Editing an antibody Fv against an archaeal DUF424 protein

The target was a DUF424 domain-containing protein from unclassified Candidatus Bathyarchaeota: MSIKYSGTQAIVAICDEELLGKTLRDGRIVFHISEEFYGGQLMDVDTALEIAAQYSVVNMVGERVVSRAIELGMVHKAAVIRISGVPHAMILKTWL

The starting Fv was: VH: EVQLVQSGAEVKKPGASVKVSCKASGYTLAEYSDHWVRQAPGQGLEWIGGINPQTGRTKYRRKFQGRVTMTADTSTSTVYMELSSLRSEDTAVYYCTRLIIFLFYLYFAYWGQGTLVTVSS VL: DVQVTQSPSSLSASVGDRVTITCRSSQSPLKLFDVDALSWYLHKPGKAPQLLIYGASTRASGVPDRFSGSGSGTDFTLTISSLQPEDFATYYCLQIGPNSITFGQGTKVEIK

The two are predicted to dock like this:
Amino acid sequence: MSIKYSGTQAIVAICDEELLGKTLRDGRIVFHISEEFYGGQLMDVDTALEIAAQYSVVNMVGERVVSRAIELGMVHKAAVIRISGVPHAMILKTWL
Amino acid sequence: EVQLVQSGAEVKKPGASVKVSCKASGYTLAEYSDHWVRQAPGQGLEWIGGINPQTGRTKYRRKFQGRVTMTADTSTSTVYMELSSLRSEDTAVYYCTRLIIFLFYLYFAYWGQGTLVTVSS
Amino acid sequence: DVQVTQSPSSLSASVGDRVTITCRSSQSPLKLFDVDALSWYLHKPGKAPQLLIYGASTRASGVPDRFSGSGSGTDFTLTISSLQPEDFATYYCLQIGPNSITFGQGTKVEIK
């Protein structure tokens, strides 16, 4: 889990541990799960999502984090995209 | 792909209200919200506000706060915009559009055909 | 409030000309990681707006490669490398910030 800033906007990035540094390829989509953006403090999924719930912009990739976010009602199942079978979801409370 | 189909043209008097509908057909597999944009004669495009049709959460441009209400009916895949206390300067073509959130990208991907609202004495 | 100004407000050009439109904002757009929330639209009378460019530089599906976008920070550019008769339209940039969604005032492109 990491917290990045774009200007004054905090962005929480979460990925399942085993995905860090991997590149997903699905048709024309190339998605690199960069250590720069997703790297940070290792923690359990519930702790990461409890922290993430305090932020308006959350980017998450991986079956464990995305499935748990759906169970907690943080993300709607219909809003999840899959890249080579790996789920990705975005929370953007400022515009949703 | 998604198609957005809007309700027909409206003629209103000053002080009245108008409610424009936007029906979506097809699926959007990314996270999205639905927004309204207008263009008055001789003017540019102007964002009014948006709604997440799944949560009902809304956000309005400050100049429209208090005059605009956006609602959604998920059973018919339709969003609505109601604008009250109409003035002649509210005469415009009103578009519904869908904001797509895909990975790191934000953009208005799908647009309705537009609805002319005329406010005249 | 974010101010978004396009330059020029209008221009006349011939078929085959290179056209450059700038979009300057008072604040940077929302930037999700490395991608600016800035997009470009084409609008013709009687038609819905059409997406051309998103993420400042990514061409939307079906958009001809004569259209390109560039820029960062508060300054962005749409370029049409060889103007065609069907490019006769008004062009808008759209800036999505953390607190606002703002169109530029538009650039009307007229063909001589």
């Amino acid at each position: 889990m990491s917290i990045k800033y774009s200007g004054t906007q905090a962005i929480v990035a979460i990925c399942d541990e085993e995905l860090l540094g991997k590149t997903l390829r699905d048709g024309r989509i190339v998605f690199h799960i960069s250590e720069e953006f997703y790297g940070g403090q290792l923690m359990d999924v519930d702790t990461a999502l409890e922290i993430a719930a305090q932020y308006s912009v959350v980017n998450m990739v991986g079956e464990r984090v995305v499935s748990r976010a759906i169970e907690l009602g943080m993300v709607h199942k219909a809003a999840v995209i899959r890249i080579s079978g790996v789920p990705h979801a975005m929370i953007l409370k400022t515009w949703l | 792909e998604v198609q957005l189909v809007q309700s027909g043209a409206e003629v209103k008097k000053p002080g009245a209200s108008v409610k424009v509908s936007c029906k979506a057909s097809g699926y959007t597999l990314a996270e999205y919200s639905d927004h309204w944009v207008r263009q008055a004669p001789g003017q540019g495009l102007e964002w009014i506000g948006g709604i997440n049709p799944q949560t009902g959460r809304t956000k309005y441009r400050r100049k429209f706060q208090g005059r605009v209400t956006m609602t959604a009916d998920t059973s018919t895949s339709t969003v609505y915009m109601e604008l009250s206390s109409l003035r002649s300067e509210d005469t415009a073509v009103y578009y519904c559009t869908r904001l797509i959130i895909f990975l790191f990208y934000l953009y208005f991907a799908y647009w309705g055909q537009g609805t002319l609202v005329t406010v005249s004495s | 409030d974010v101010q978004v100004t396009q330059s020029p407000s209008s221009l006349s050009a011939s078929v085959g000309d290179r056209v450059t439109i700038t979009c300057r904002s008072s604040q940077s757009p929302l930037k999700l990681f490395d991608v600016d929330a800035l997009s470009w639209y084409l609008h013709k009378p009687g038609k819905a707006p059409q997406l051309l460019i998103y993420g400042a530089s990514t061409r939307a599906s079906g958009v001809p490669d004569r259209f390109s976008g560039s820029g960062s920070g508060t300054d962005f550019t749409l370029t049409i490398s060889s103007l065609q008769p069907e490019d006769f339209a008004t062009y808008y940039c759209l800036q999505i910030g953390p607190n606002s969604i703002t169109f530029g005032q538009g650039t009307k492109v007229e063909i001589k």

Binder residues carry the prefix VH or VL, and unprefixed residues belong to the target. Numbering runs sequentially along each chain, without an antibody numbering scheme. All structures were modeled, so every effect on binding is a prediction rather than a measurement.

At the starting site, CDR-H3 lay against a largely hydrophobic patch of strand residues, including F31, I81, I83, M90 and L92. CDR-L1 reached S6, Q9, F37 and M90, while both chains gathered around the target's tail, which ends in W95 and L96. Each step was built on and compared with the best design so far, called the reference.

Step 1 was VH I101→L, in CDR-H3, where isoleucine touched M90, L92 and L96. The edit was predicted to leave the binder holding the target much more tightly, and the variant became the reference. Leucine kept those partners, while VL L32 gained contact with L92 and a backbone hydrogen bond to N59, and VH K59 reached T94. Moving the side-chain branch outward may have let the neighboring loops settle closer.

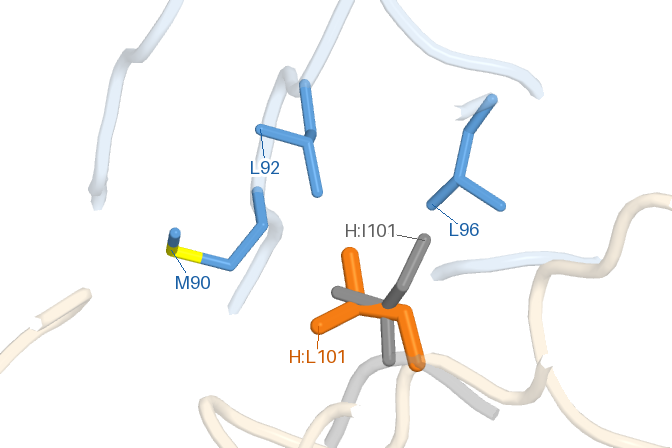
VH I101→L beside M90, L92 and L96, with the old side chain gray, the new one orange and target residues blue. Each close-up shows one of several predicted models, with close polar atoms joined by dashes; the text goes by what most predictions agree on, which may be fewer bonds.

Step 2 was VL K31→S + VL A37→Q + VL N99→D. The lysine backbone hydrogen-bonded to S6, the alanine had no stable partner, and the asparagine grazed W95. The set was a large predicted loss for binding. Serine only brushed S6 and I11, and VH S33 lost its bond to the W95 backbone. These missing bonds may explain the cost.

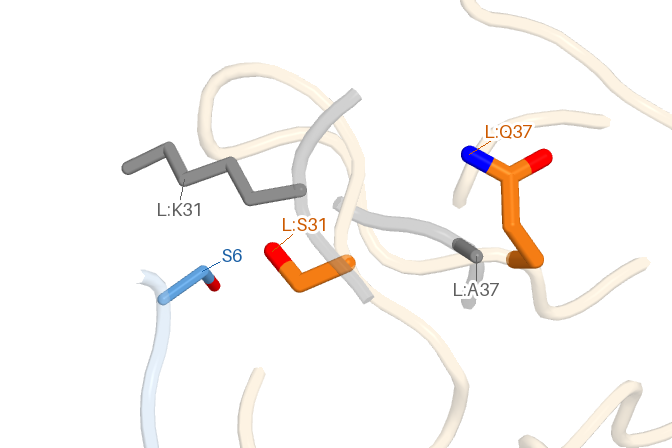
VL K31→S and VL A37→Q, shown with S6.

Step 3 was VH E31→Y + VL K31→R + VL I101→L, at residues that met A79, S6 and W95, respectively. The variant was expected to bind much worse. Leucine still touched W95, but tyrosine only skimmed A78 and A79 and arginine found no lasting contact, suggesting that positive charge alone could not hold CDR-L1 in place.

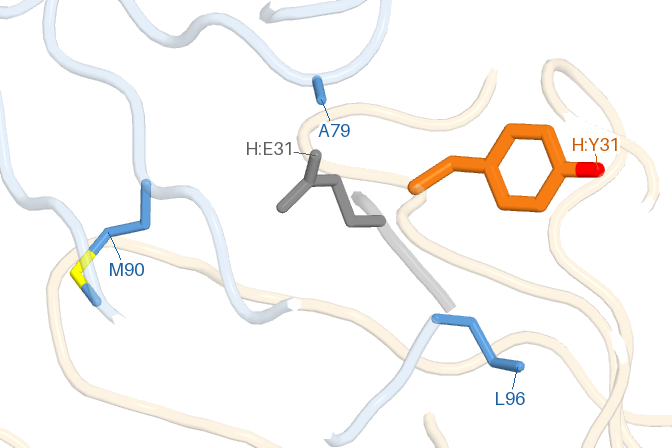
VH E31→Y with A79, M90 and L96.

Step 4 was VL P98→T, in CDR-L3, where proline rested on Q9. It was predicted to leave the binder holding less tightly. Threonine kept that contact, but the VL L32 bond to N59 disappeared, perhaps through a shift in the adjoining loops.

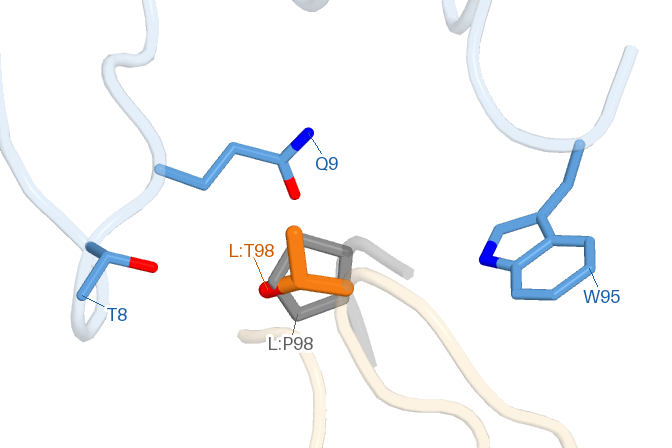
VL P98→T with T8, Q9 and W95.

Step 5 was VH F104→G, at a CDR-H3 ring lying against F31. It was a large loss for modeled binding. Glycine merely grazed M90. Removing the ring likely sacrificed aromatic packing and loosened the loop.

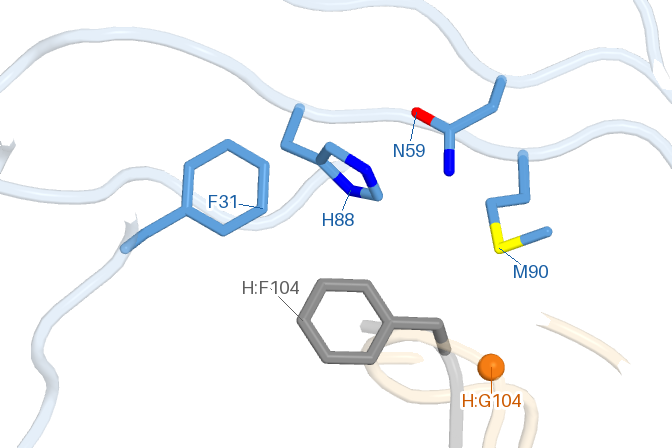
VH F104→G with F31, N59, H88 and M90.

Step 6 was VH E31→F + VL F33→T + VL P98→H. The glutamate touched A79, the phenylalanine F31, F37 and Y38, and the proline Q9. The variant was predicted to bind much worse. Histidine added a hydrogen bond to Q9, but the new phenylalanine found no stable partner and threonine retained only F37. Breaking up the aromatic cluster plausibly contributed.

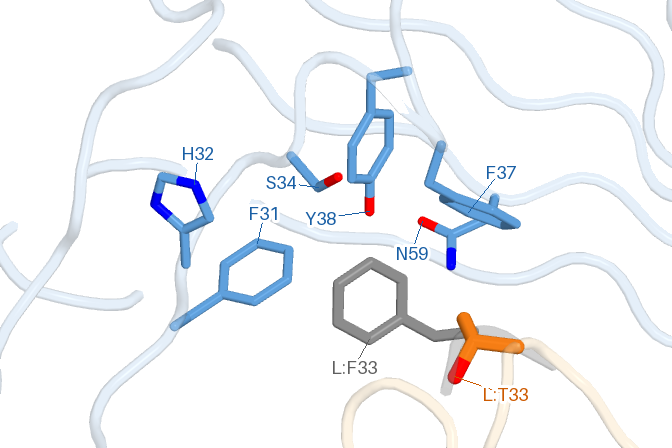
VL F33→T with F31, F37, Y38 and nearby target residues.

Step 7 was VH A30→G + VL K31→E + VL S100→G. The alanine had no lasting contact, the lysine backbone bonded to S6, and the serine brushed W95. The edits left computed binding far weaker. Glutamate bonded to S6, but the glycines made little or no contact, VH S33 lost its W95 bond and VH L101 left L96. Added flexibility may have loosened the hold on the tail.

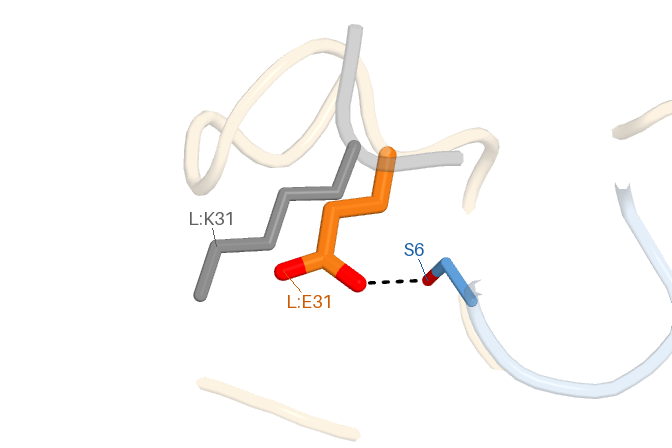
VL K31→E beside S6.

Step 8 was VH N52→F + VL L30→T + VL P98→S. The CDR-H2 asparagine touched L96, and both VL residues touched Q9. The combination was a large predicted loss. The binder could not be placed reliably, so contacts offered no explanation.

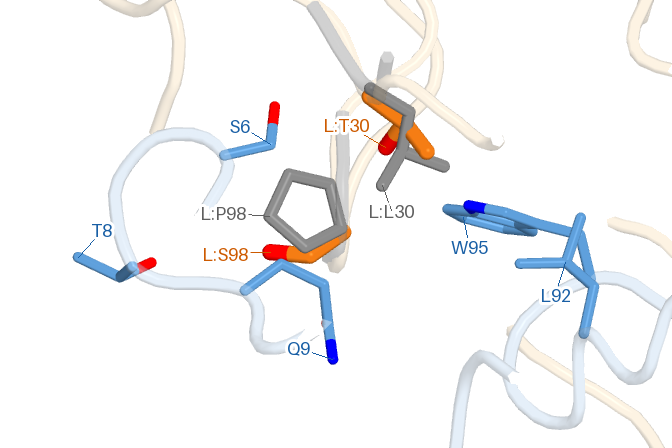
VL P98→S and VL L30→T, laid onto the reference pose, with S6, T8, Q9, L92 and W95.

Step 9 was VH L103→F, in CDR-H3, where leucine met I81 and H88. This variant was expected to bind much worse. The ring reached F31, I83 and H88, while VL L32 lost its N59 bond and its L92 contact. In this background, the extra bulk may have displaced CDR-L1.

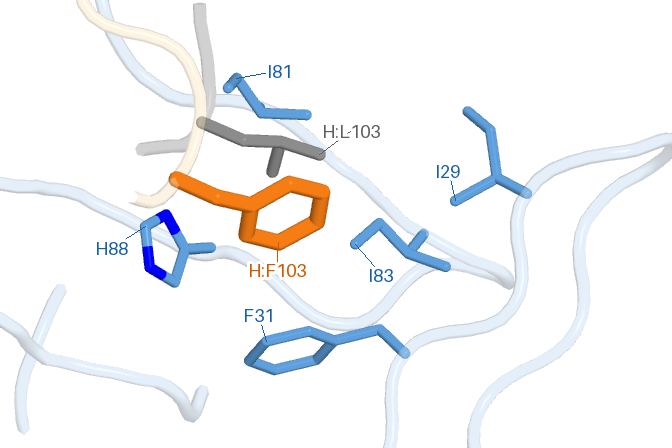
VH L103→F with I29, F31, I81, I83 and H88.

Step 10 was VH R57→T + VH F104→I + VL L32→P. The arginine bonded to the K93 backbone, the phenylalanine touched F31, and the leucine engaged N59, M90 and L92. The edits were predicted to leave the binder holding far less tightly. No dependable arrangement emerged. Proline cannot donate a backbone hydrogen bond, but its share of the cost was unknown.

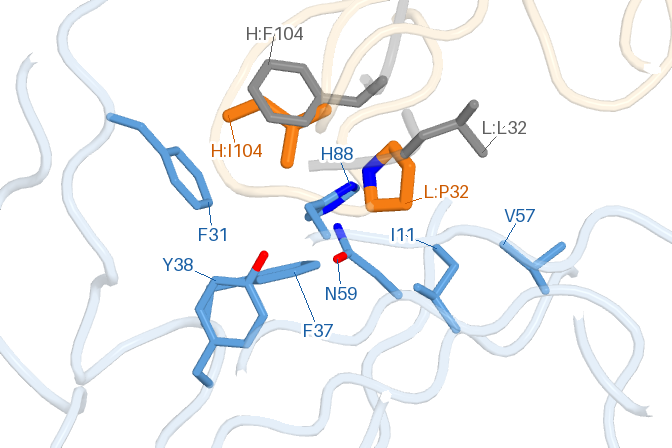
VL L32→P and VH F104→I, with target residues including F31, F37, Y38 and N59.

Step 11 was VL K31→S + VL S100→T + VL I101→M. The lysine backbone bonded to S6, while the serine grazed W95 and the isoleucine lay against it. The set was a large computed loss for binding. Threonine and methionine preserved those W95 contacts, but the S6 bond and the VH S33 bond to W95 vanished, as in step 2, suggesting a shared cause.

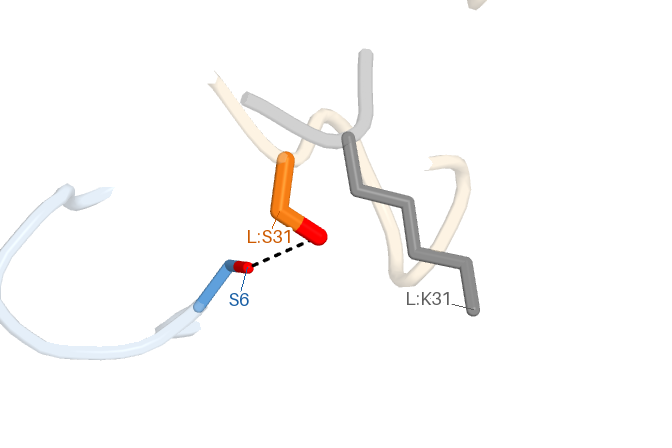
VL K31→S beside S6.

Step 12 was VH L29→S + VH E31→S + VL P98→S. In CDR-H1, the leucine skimmed A78 and the glutamate touched A79; the proline rested on Q9. The variant was predicted to bind better and became the reference. VH S31 now touched L96, while the other serines kept their predecessors' contacts. A small residue may have fitted better beside the tail, though no edit was isolated.

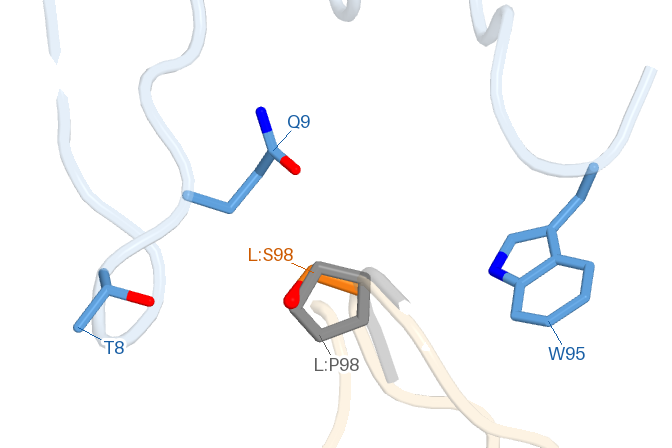
VL P98→S with T8, Q9 and W95.

Step 13 was VH S29→Y + VH F104→H + VL K31→E, at residues that brushed A78, touched F31 and bonded to S6, respectively. The edits left modeled binding much weaker. Tyrosine made only glancing contacts, histidine lay against I81 instead of F31, and glutamate had no stable partner. Neighboring CDR-L1 contacts with Q9, Y38 and N59 also went, suggesting that the binder had shifted.

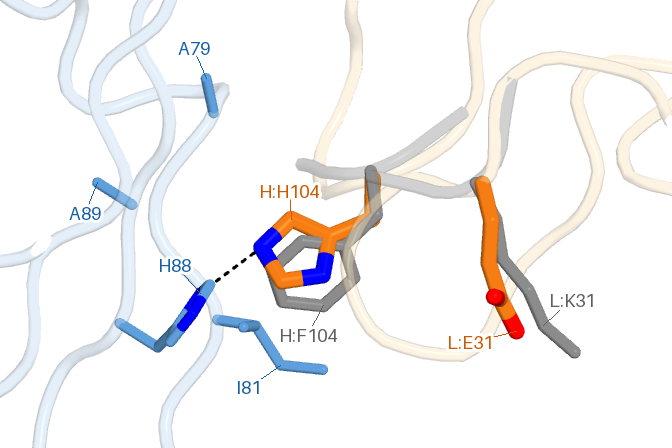
VH F104→H and VL K31→E, with the reference laid onto the new pose, near A79, I81, H88 and A89.

Step 14 was VH S29→L + VH Y32→R + VH L101→G. The serine grazed A78, the tyrosine grazed L96, and the leucine sat against M90, L92 and L96. This was a large predicted loss. Arginine bonded to the M90 backbone and touched L92, but the new leucine and glycine only skimmed the target. The polar bond probably could not replace the lost hydrophobic packing.

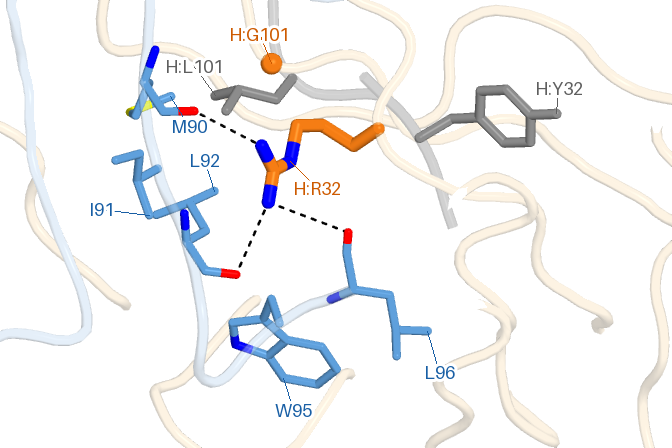
VH L101→G and VH Y32→R with M90, I91, L92, W95 and L96.

Step 15 was VH L103→F again, with leucine now touching I29, I81, I83 and H88. The variant was expected to bind about equally and was not kept. The ring met F31, I83 and H88 as in step 9, but VL L32 retained its contacts, which may explain the different result.

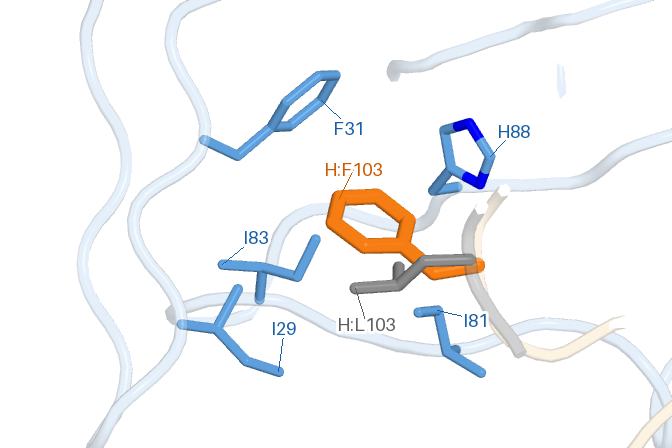
VH L103→F among I29, F31, I81, I83 and H88.

Step 16 was VL S100→T, at a CDR-L3 serine that brushed W95. It was predicted to leave the binder holding about as tightly, and the reference stood. Threonine remained similarly peripheral, and new contacts from VH H35 and VH L99 to W95 brought no evident benefit.

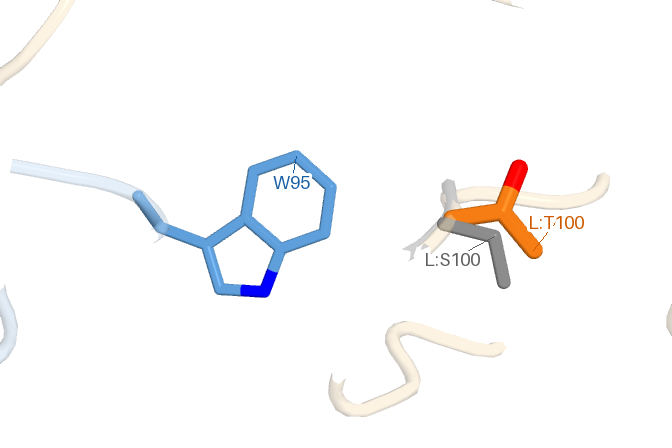
VL S100→T beside W95.

Step 17 was VH L103→F + VL A37→Q + VL N99→D. The leucine touched I29, I81, I83 and H88, the alanine lacked a stable partner, and the asparagine grazed W95. The combination was a predicted gain for binding and became the reference. The ring now reached I81 as well as F31, I83 and H88, and VH H35 met W95. Comparison with step 15 suggested that one or both VL edits helped here, presumably indirectly, since neither gained a contact.

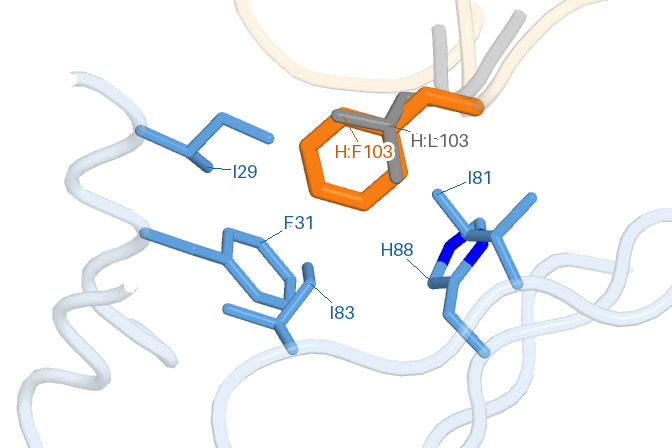
VH L103→F shown with I29, F31, I81, I83 and H88.

The best design came from step 17 and was predicted to bind far better than the start. It carried VH L29→S + VH E31→S + VH I101→L + VH L103→F + VL A37→Q + VL P98→S + VL N99→D.

Its sequence was: VH: EVQLVQSGAEVKKPGASVKVSCKASGYTSASYSDHWVRQAPGQGLEWIGGINPQTGRTKYRRKFQGRVTMTADTSTSTVYMELSSLRSEDTAVYYCTRLILFFFYLYFAYWGQGTLVTVSS VL: DVQVTQSPSSLSASVGDRVTITCRSSQSPLKLFDVDQLSWYLHKPGKAPQLLIYGASTRASGVPDRFSGSGSGTDFTLTISSLQPEDFATYYCLQIGSDSITFGQGTKVEIK

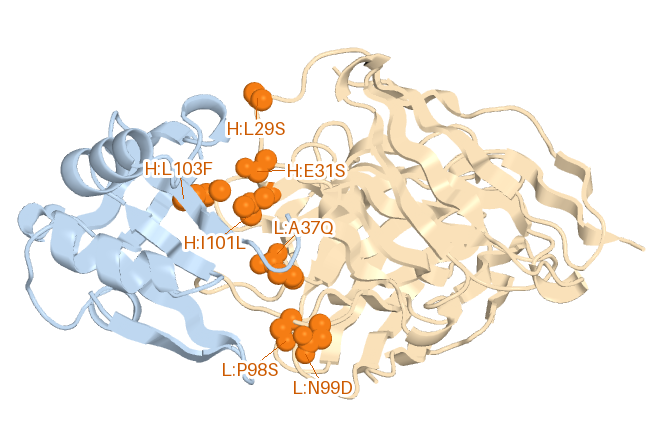
The final complex, with the target pale blue, the binder pale orange and side chains that differ from the start as orange spheres.

Against this target, the predictions favored a hydrophobic CDR-H3: leucine at VH 101 against M90, L92 and L96, and phenylalanine at VH 104 against F31. VH 103 accepted leucine or, depending on the background, phenylalanine. In CDR-L1, they favored keeping the backbone bonds of VL K31 to S6 and VL L32 to N59, with the VL F33 ring among F31, F37 and Y38. The best model enclosed W95 with VH H35, VH W47, VL I96 and VL I101, and secured it with hydrogen bonds from VH S33 and VL G97.

Serines at VH 29, VH 31 and VL 98 were favored as a group, as were VL Q37 and VL D99 alongside VH F103. The predictions disfavored glycine at VH 104 and threonine at VL 98. Every variant that replaced VL K31, put an aromatic ring at VH 31 or removed the VH 101 side chain also fared poorly, although those edits were never tested alone.